The starting design was a 74-residue helical minibinder, modelled against a DUF3253 domain-containing protein from Alphaproteobacteria. All structures and outcomes here are computed, and none has been checked by experiment.

Target: MNDNNETTDPAEAPGTAESATTRDPVADAILACLAAAKPGGSASPEDVARTVAEVRRKPSDPPDLWRRYLPAVKQQAISLARAGSIQVLRKGKPVDDPAHVKGIIRYRLPA

Starting binder: SVYDYLPLEFKNSEELIEAIENLSDFYDKGLVSLEIVKSFLREYYKKGKDDPEVMSAIKSILYLIGVPLEEVSN

Structure prediction before any mutation:
Amino acid sequence: MNDNNETTDPAEAPGTAESATTRDPVADAILACLAAAKPGGSASPEDVARTVAEVRRKPSDPPDLWRRYLPAVKQQAISLARAGSIQVLRKGKPVDDPAHVKGIIRYRLPA
Amino acid sequence: SVYDYLPLEFKNSEELIEAIENLSDFYDKGLVSLEIVKSFLREYYKKGKDDPEVMSAIKSILYLIGVPLEEVSN
């Protein structure tokens, strides 16, 4: 029933099929933006949203297409931070509760 | 005073980014006017426009306050 999240603990025999991990394109974009930054660098939710928008942009799309992706970026960033894959920052400091931050935030890969 | 947290000289980009985030917080709390925010952002832009992380922070506050980059980059 939990094929999406199955974890195999022992070494697998030949022909073992790993369940495909559904990768969220927005989560991938967050990680890619942070990997492209300088070591110890950060990115804003808006930076990520602009990257997502540029990959998906069609010639007729408005300049502010990226705004449509901002809620998804913030949602995926919370999931990644809870998993320990990124940090959510306020004024250069990781927050304890990434789901309940106010104000401008940035994202960073953990040290 | 809020202006103690909004200096005009910086040792590095991290100090400048912190000042930009303080400016945003003060605006959200009603402690500084929109015109004061624009005035500080013009100075911060001049000092940090060559650093992508500073520009990222400036663009974040501009989005929050509904101001186009052109108002602070000229």

Binder helix 1 lay against the target's loops, with Glu21 and Asn22 hydrogen-bonding to Lys91, Asp25 forming salt bridges with Arg90 and Lys91, and Ser24 touching Ile104. On helix 3, Glu53 engaged target Lys38 and Ser42, while Ser56 and Ser60 hydrogen-bonded to a polar patch. Binder Ile61 met Ile104, and Tyr63 rested against the target's helices.

## Design 1

E21D + E53N + A57K + Y63F gave a large predicted loss against the starting design, the first incumbent. No reliable pose emerged. Shortening Glu21 may have cost its hydrogen bond to the target's Lys91 backbone, and Asn53 lacked the charge to pair with Lys38.

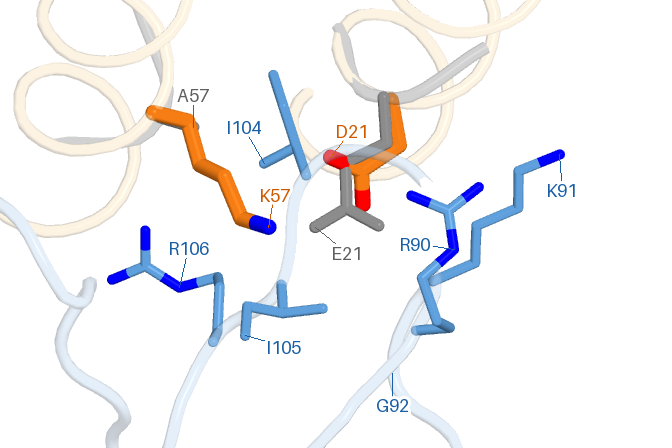
E21D and A57K overlaid on the earlier pose near target Lys91, Ile104 and Arg106, with old side chains gray, new ones orange and target residues blue. Only one of the repeated predictions is pictured each time, with dashes for its possible hydrogen bonds; the text follows the consensus of the predictions, so the two can differ.

## Design 2

L16F + L64F was far superior by the score and became the incumbent. On helix 3, Leu64 had only grazed target Ile104, whereas the larger phenylalanine packed against it. Added nonpolar contact is a plausible cause, though Phe16, which made no steady target contact, may have helped within the binder.

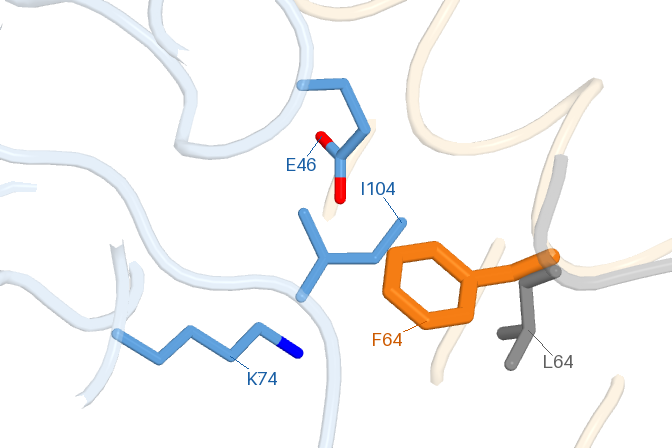
L64F with target Glu46, Lys74 and Ile104.

## Design 3

E18Q + D25A + E53Q + K59M was computed to be strongly unfavorable. The complex could not be modelled with confidence. Binder positions 18 and 59 had been marginal contacts, so the likelier cause was neutralizing Asp25 and Glu53, which held the salt bridges to target Arg90, Lys91 and Lys38.

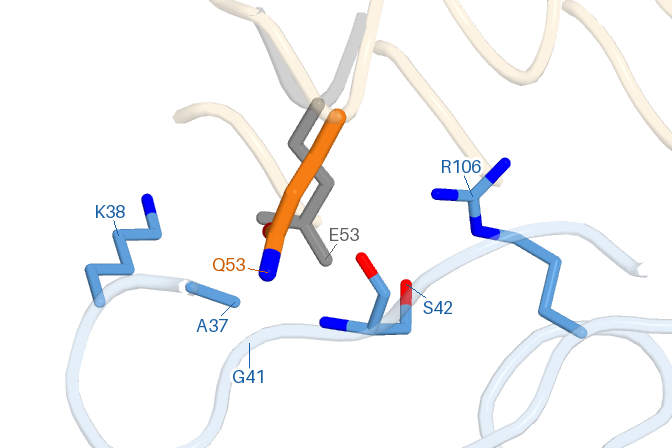
E53Q overlaid on the earlier pose beside target Lys38, Gly41 and Ser42.

## Design 4

N22V + S56N produced a large predicted loss. Valine could not reproduce Asn22's hydrogen bond to target Lys91. Asparagine may have been too bulky where Ser56 had bonded to target Ser44, Asp47 and Arg106, but no dependable pose was available to confirm this.

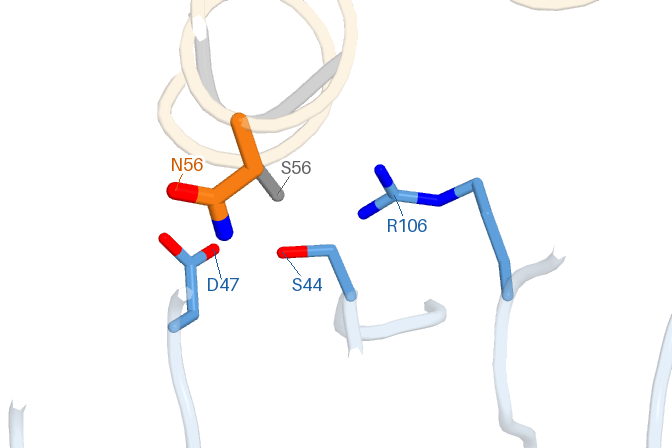
S56N placed on the earlier pose among target Ser44, Asp47 and Arg106.

## Design 5

E18I + I61L brought a large predicted gain, and both substitutions were carried forward. On helix 1, Glu18 had scarcely reached target Lys91, while isoleucine packed against it, presumably using the lysine's hydrocarbon stem. Position 61 went from brushing target Ile104 to no steady contact, leaving its contribution unclear.

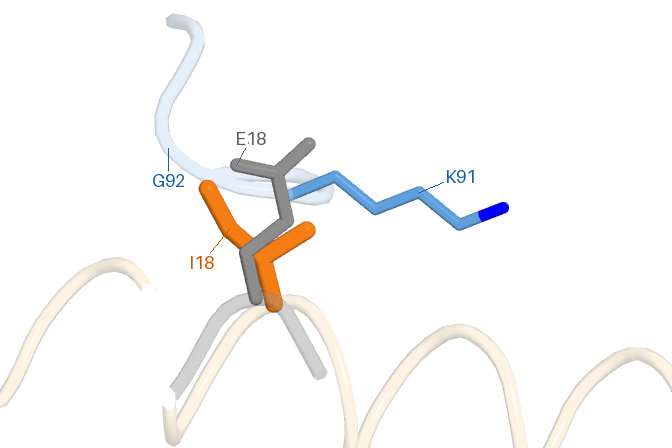
E18I next to target Lys91 and Gly92.

## Design 6

By the score, D25T + F64M was far inferior. Thr25 kept hydrogen bonds to target Arg90 and Lys91 but gave up the salt bridges. Met64 touched target Gly103 and Ile104, although Phe64 had no steady contact in this incumbent. The added packing may have been too little to offset the lost charge.

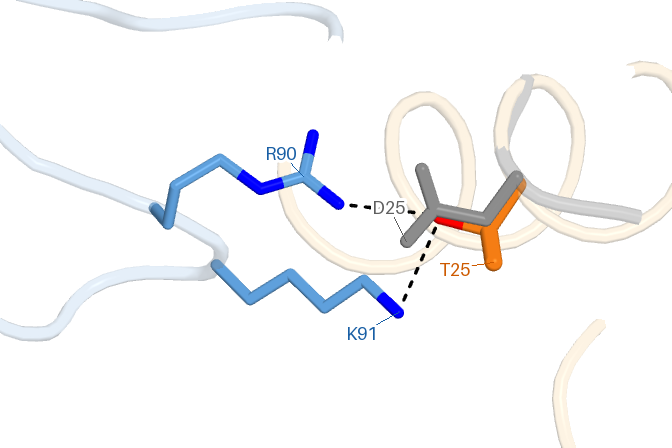
D25T facing target Arg90 and Lys91.

## Design 7

I18E + K59R was computed to be highly unfavorable. The restored Glu18 still packed on target Lys91. Arg59, however, brought positive charge close to target Arg50, which Lys59 had only skimmed, and binder Tyr63 lost contact with Glu46. Repulsion, the loss of isoleucine's nonpolar surface, or both could account for this.

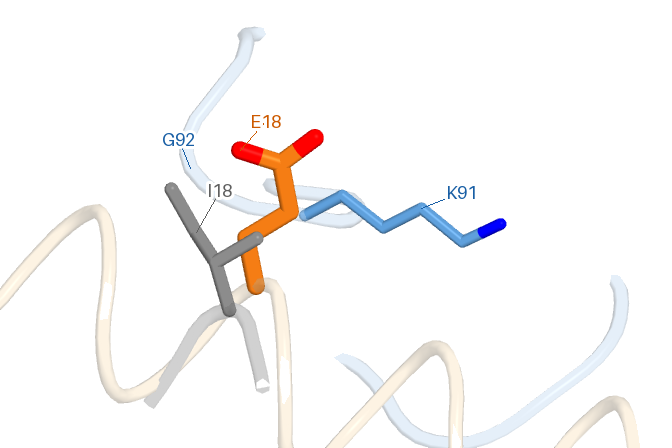
I18E alongside target Lys91 and Gly92.

## Design 8

F10P + S24H + L31K + S39A gave a predicted gain and became the incumbent. Only position 24 touched the target, with histidine packing on Ile104 as serine had. Binder Glu53 also gained packing on Ser42, and Phe64 on Gly103. This suggests a slightly closer fit, though no one substitution can be credited.

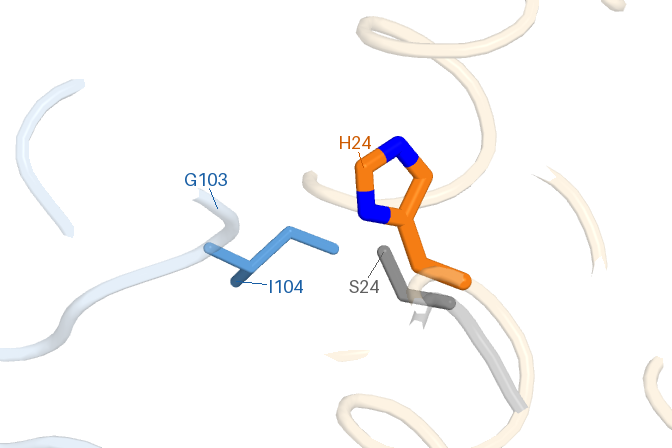
S24H beside target Gly103 and Ile104.

## Design 9

E21M + N22R + D51F + Y63F scored as far inferior. No trustworthy pose was found. Methionine removed Glu21's hydrogen bond to the target backbone, and Arg22 put a positive charge where asparagine had bonded to Lys91. Phe63 kept the ring that had met target Trp66, Arg67 and Leu70, but lacked the hydroxyl.

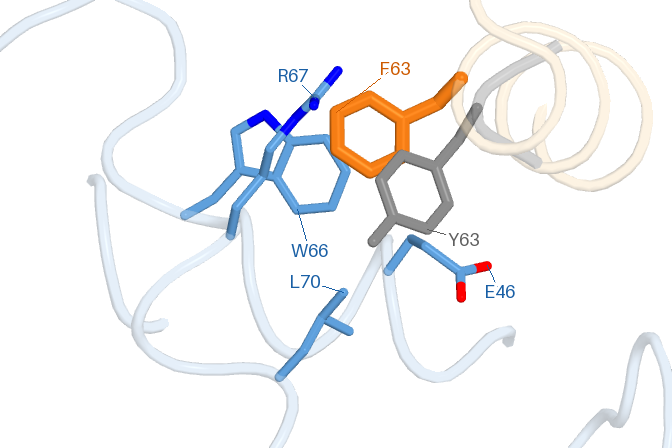
Y63F overlaid on the earlier pose with target Glu46, Trp66, Arg67 and Leu70.

## Design 10

A large predicted loss followed S56R + L61Q. The binder's placement became uncertain. Arginine probably could not fit serine's polar niche beside target Arg106, consistent with a size limit that asparagine may also have exceeded. Glutamine made position 61 polar, where leucine by now packed on target Ile104.

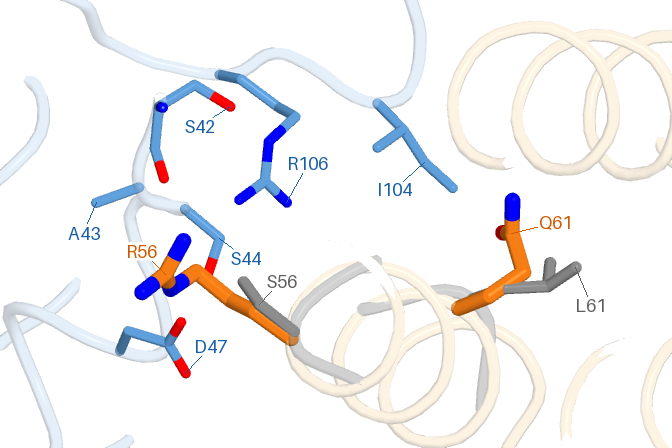
S56R and L61Q set on the earlier pose near target Ser44, Asp47, Ile104 and Arg106.

## Design 11

A57Y + K59Y was computed to be very unfavorable. On helix 3, Ala57 and Lys59 had only lightly touched target Arg106 and Arg50, respectively, so lost contacts explain little. The bulky rings may have crowded the interface, but the modelling settled on no convincing pose.

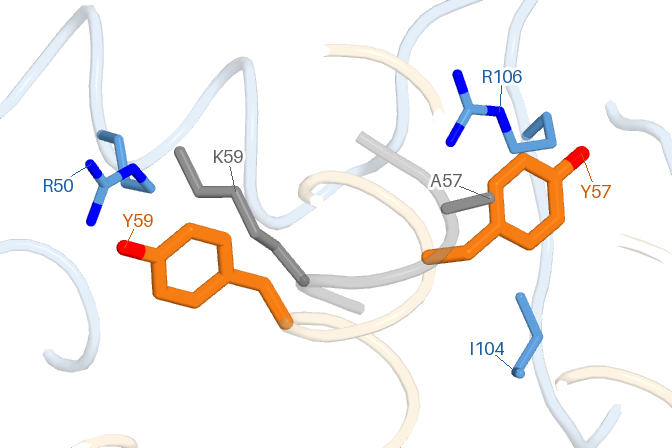
A57Y and K59Y with target Arg50, Ile104 and Arg106.

## Design 12

E21S + D25E resulted in a large predicted loss. Glu25 preserved the salt bridges to target Arg90 and Lys91, but Ser21 lost the Lys91 backbone hydrogen bond and the Ile104 contact. Nearby packing shifted, with binder His24 and Ser60 gaining contacts while Asn22 and Phe64 lost some. Reach may therefore matter on helix 1 as well as charge.

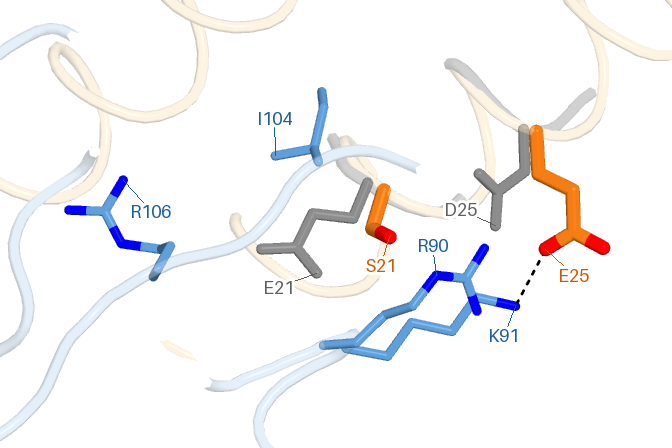
E21S and D25E near target Arg90, Lys91 and Ile104.

## Design 13

N22A + S60Q was markedly inferior by the score. Alanine removed Asn22's hydrogen bond to target Lys91, while glutamine may have been too long to replace Ser60's bond to Glu46. The resulting pose was too uncertain to interpret.

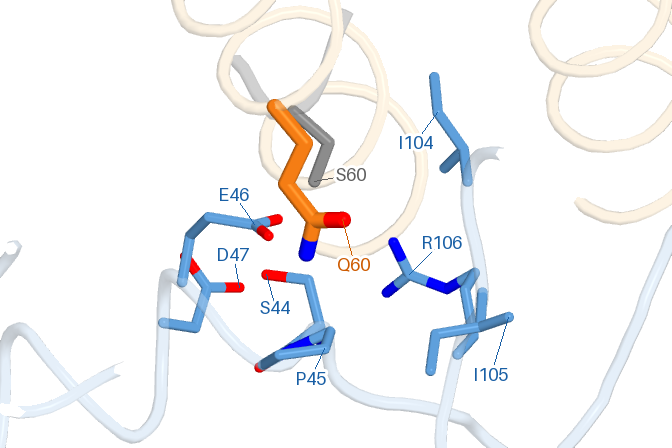
S60Q overlaid on the earlier pose near target Ser44, Glu46 and Ile104.

## Design 14

For E14H + I17Y + H24I + E53Y, the predicted loss was large. No credible arrangement was obtained. Tyr53 could not supply the salt bridge to target Lys38, and Tyr17 added bulk where isoleucine had lain against Arg106. The change to His24, which had touched target Ile104, could also have contributed.

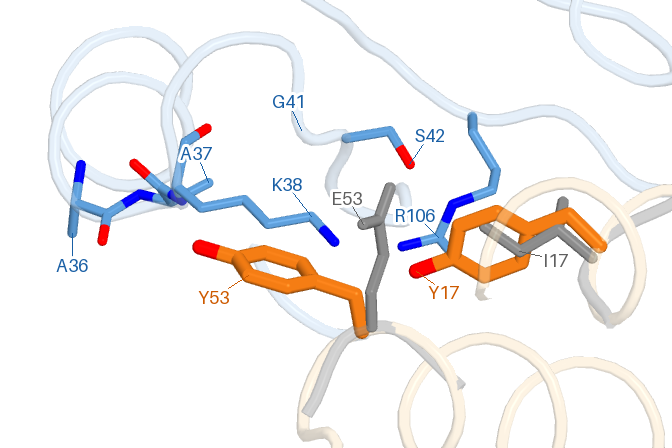
E53Y and I17Y placed on the earlier pose by target Lys38, Ser42 and Arg106.

## Design 15

E14I + E21H + D51K + Y63F was computed to be strongly unfavorable. The pose was again unresolved. Histidine may not have matched Glu21's reach to the target's Lys91 backbone, and Lys51 reversed a charge near Lys38. Y63F had appeared only with other substitutions, so its own cost remained unknown.

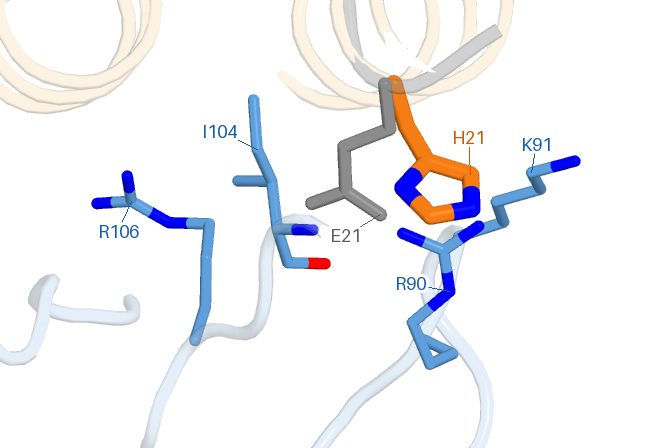
E21H overlaid on the earlier pose near target Arg90, Lys91 and Ile104.

## Design 16

The score rated I17Q + S60A far inferior. Glutamine replaced a nonpolar contact with target Arg106, and alanine removed the hydroxyl that had bonded to Glu46. No reliable pose remained. Together with S60Q, this hints that position 60 needs to be both small and polar.

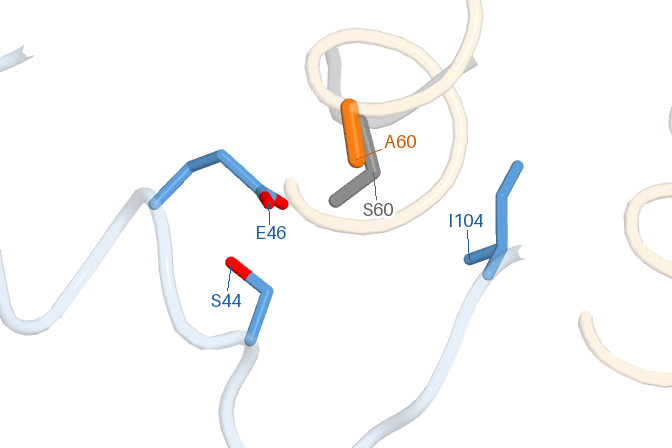
S60A set on the earlier pose with target Ser44, Glu46 and Ile104.

## Design 17

I17L + D25L led to a large predicted loss. The binder could not be placed with confidence. Leucine was a modest change from Ile17 beside target Arg106, so the stronger suspect was Leu25, which left Arg90 and Lys91 without their acidic partner.

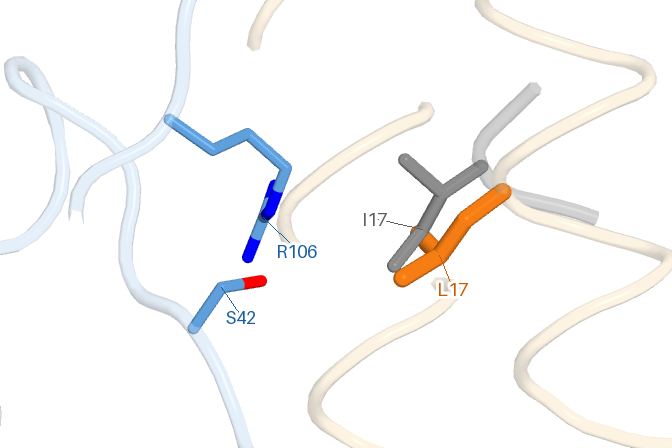
I17L next to target Ser42 and Arg106.

## Design 18

E53H + K59E was computed to be highly unfavorable. It yielded no dependable pose. Glu59 might in principle have attracted target Arg50, but histidine removed the carboxylate that had paired with Lys38 and bonded to Ser42, probably the greater cost.

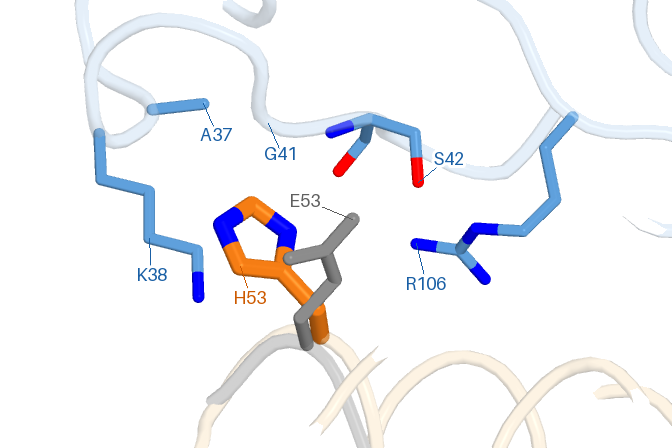
E53H overlaid on the earlier pose beside target Lys38, Gly41 and Ser42.

## What the predictions favor

Design 8 was the best overall, far superior to the start by the score and with a confidently modelled interface. It carried F10P + L16F + E18I + S24H + L31K + S39A + I61L + L64F.

Final binder: SVYDYLPLEPKNSEEFIIAIENLHDFYDKGKVSLEIVKAFLREYYKKGKDDPEVMSAIKSLLYFIGVPLEEVSN

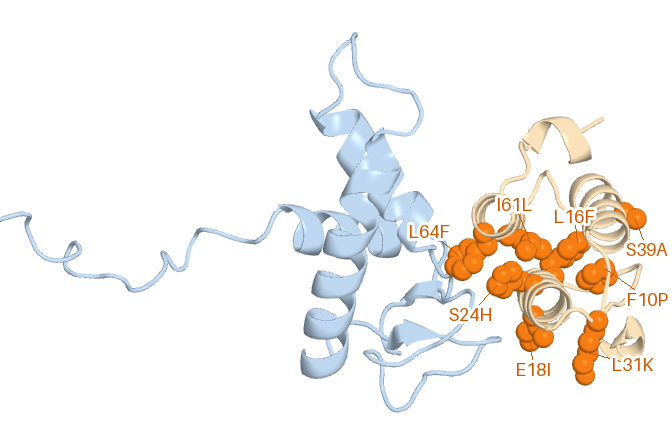
The final complex, with the target pale blue, the binder pale orange and side chains that differ from the start as orange spheres.

Substitutions were always tested in groups, so preferences at single positions are inferences. The predictions favor acidic binder residues facing the target's basic loops: Asp25 at Arg90 and Lys91, Glu21 at the Lys91 backbone, and Glu53 at Lys38 and Ser42. Asn22 adds a hydrogen bond to Lys91. Small hydroxyl side chains suit the polar patch, with Ser56 meeting target Ser44, Asp47 and Arg106, and Ser60 meeting Glu46.

Around these, the models favor close packing: binder Ile17 on Arg106, Ile18 on Lys91, His24, Leu61 and Phe64 around Ile104, and Tyr63 against Trp66, Arg67 and Leu70. They argue against neutralizing or resizing the acidic anchors, replacing either serine, adding bulk at binder positions 57 and 59, or bringing positive charge closer to target Arg50. Every predicted gain left the polar anchors in place and changed the residues around them.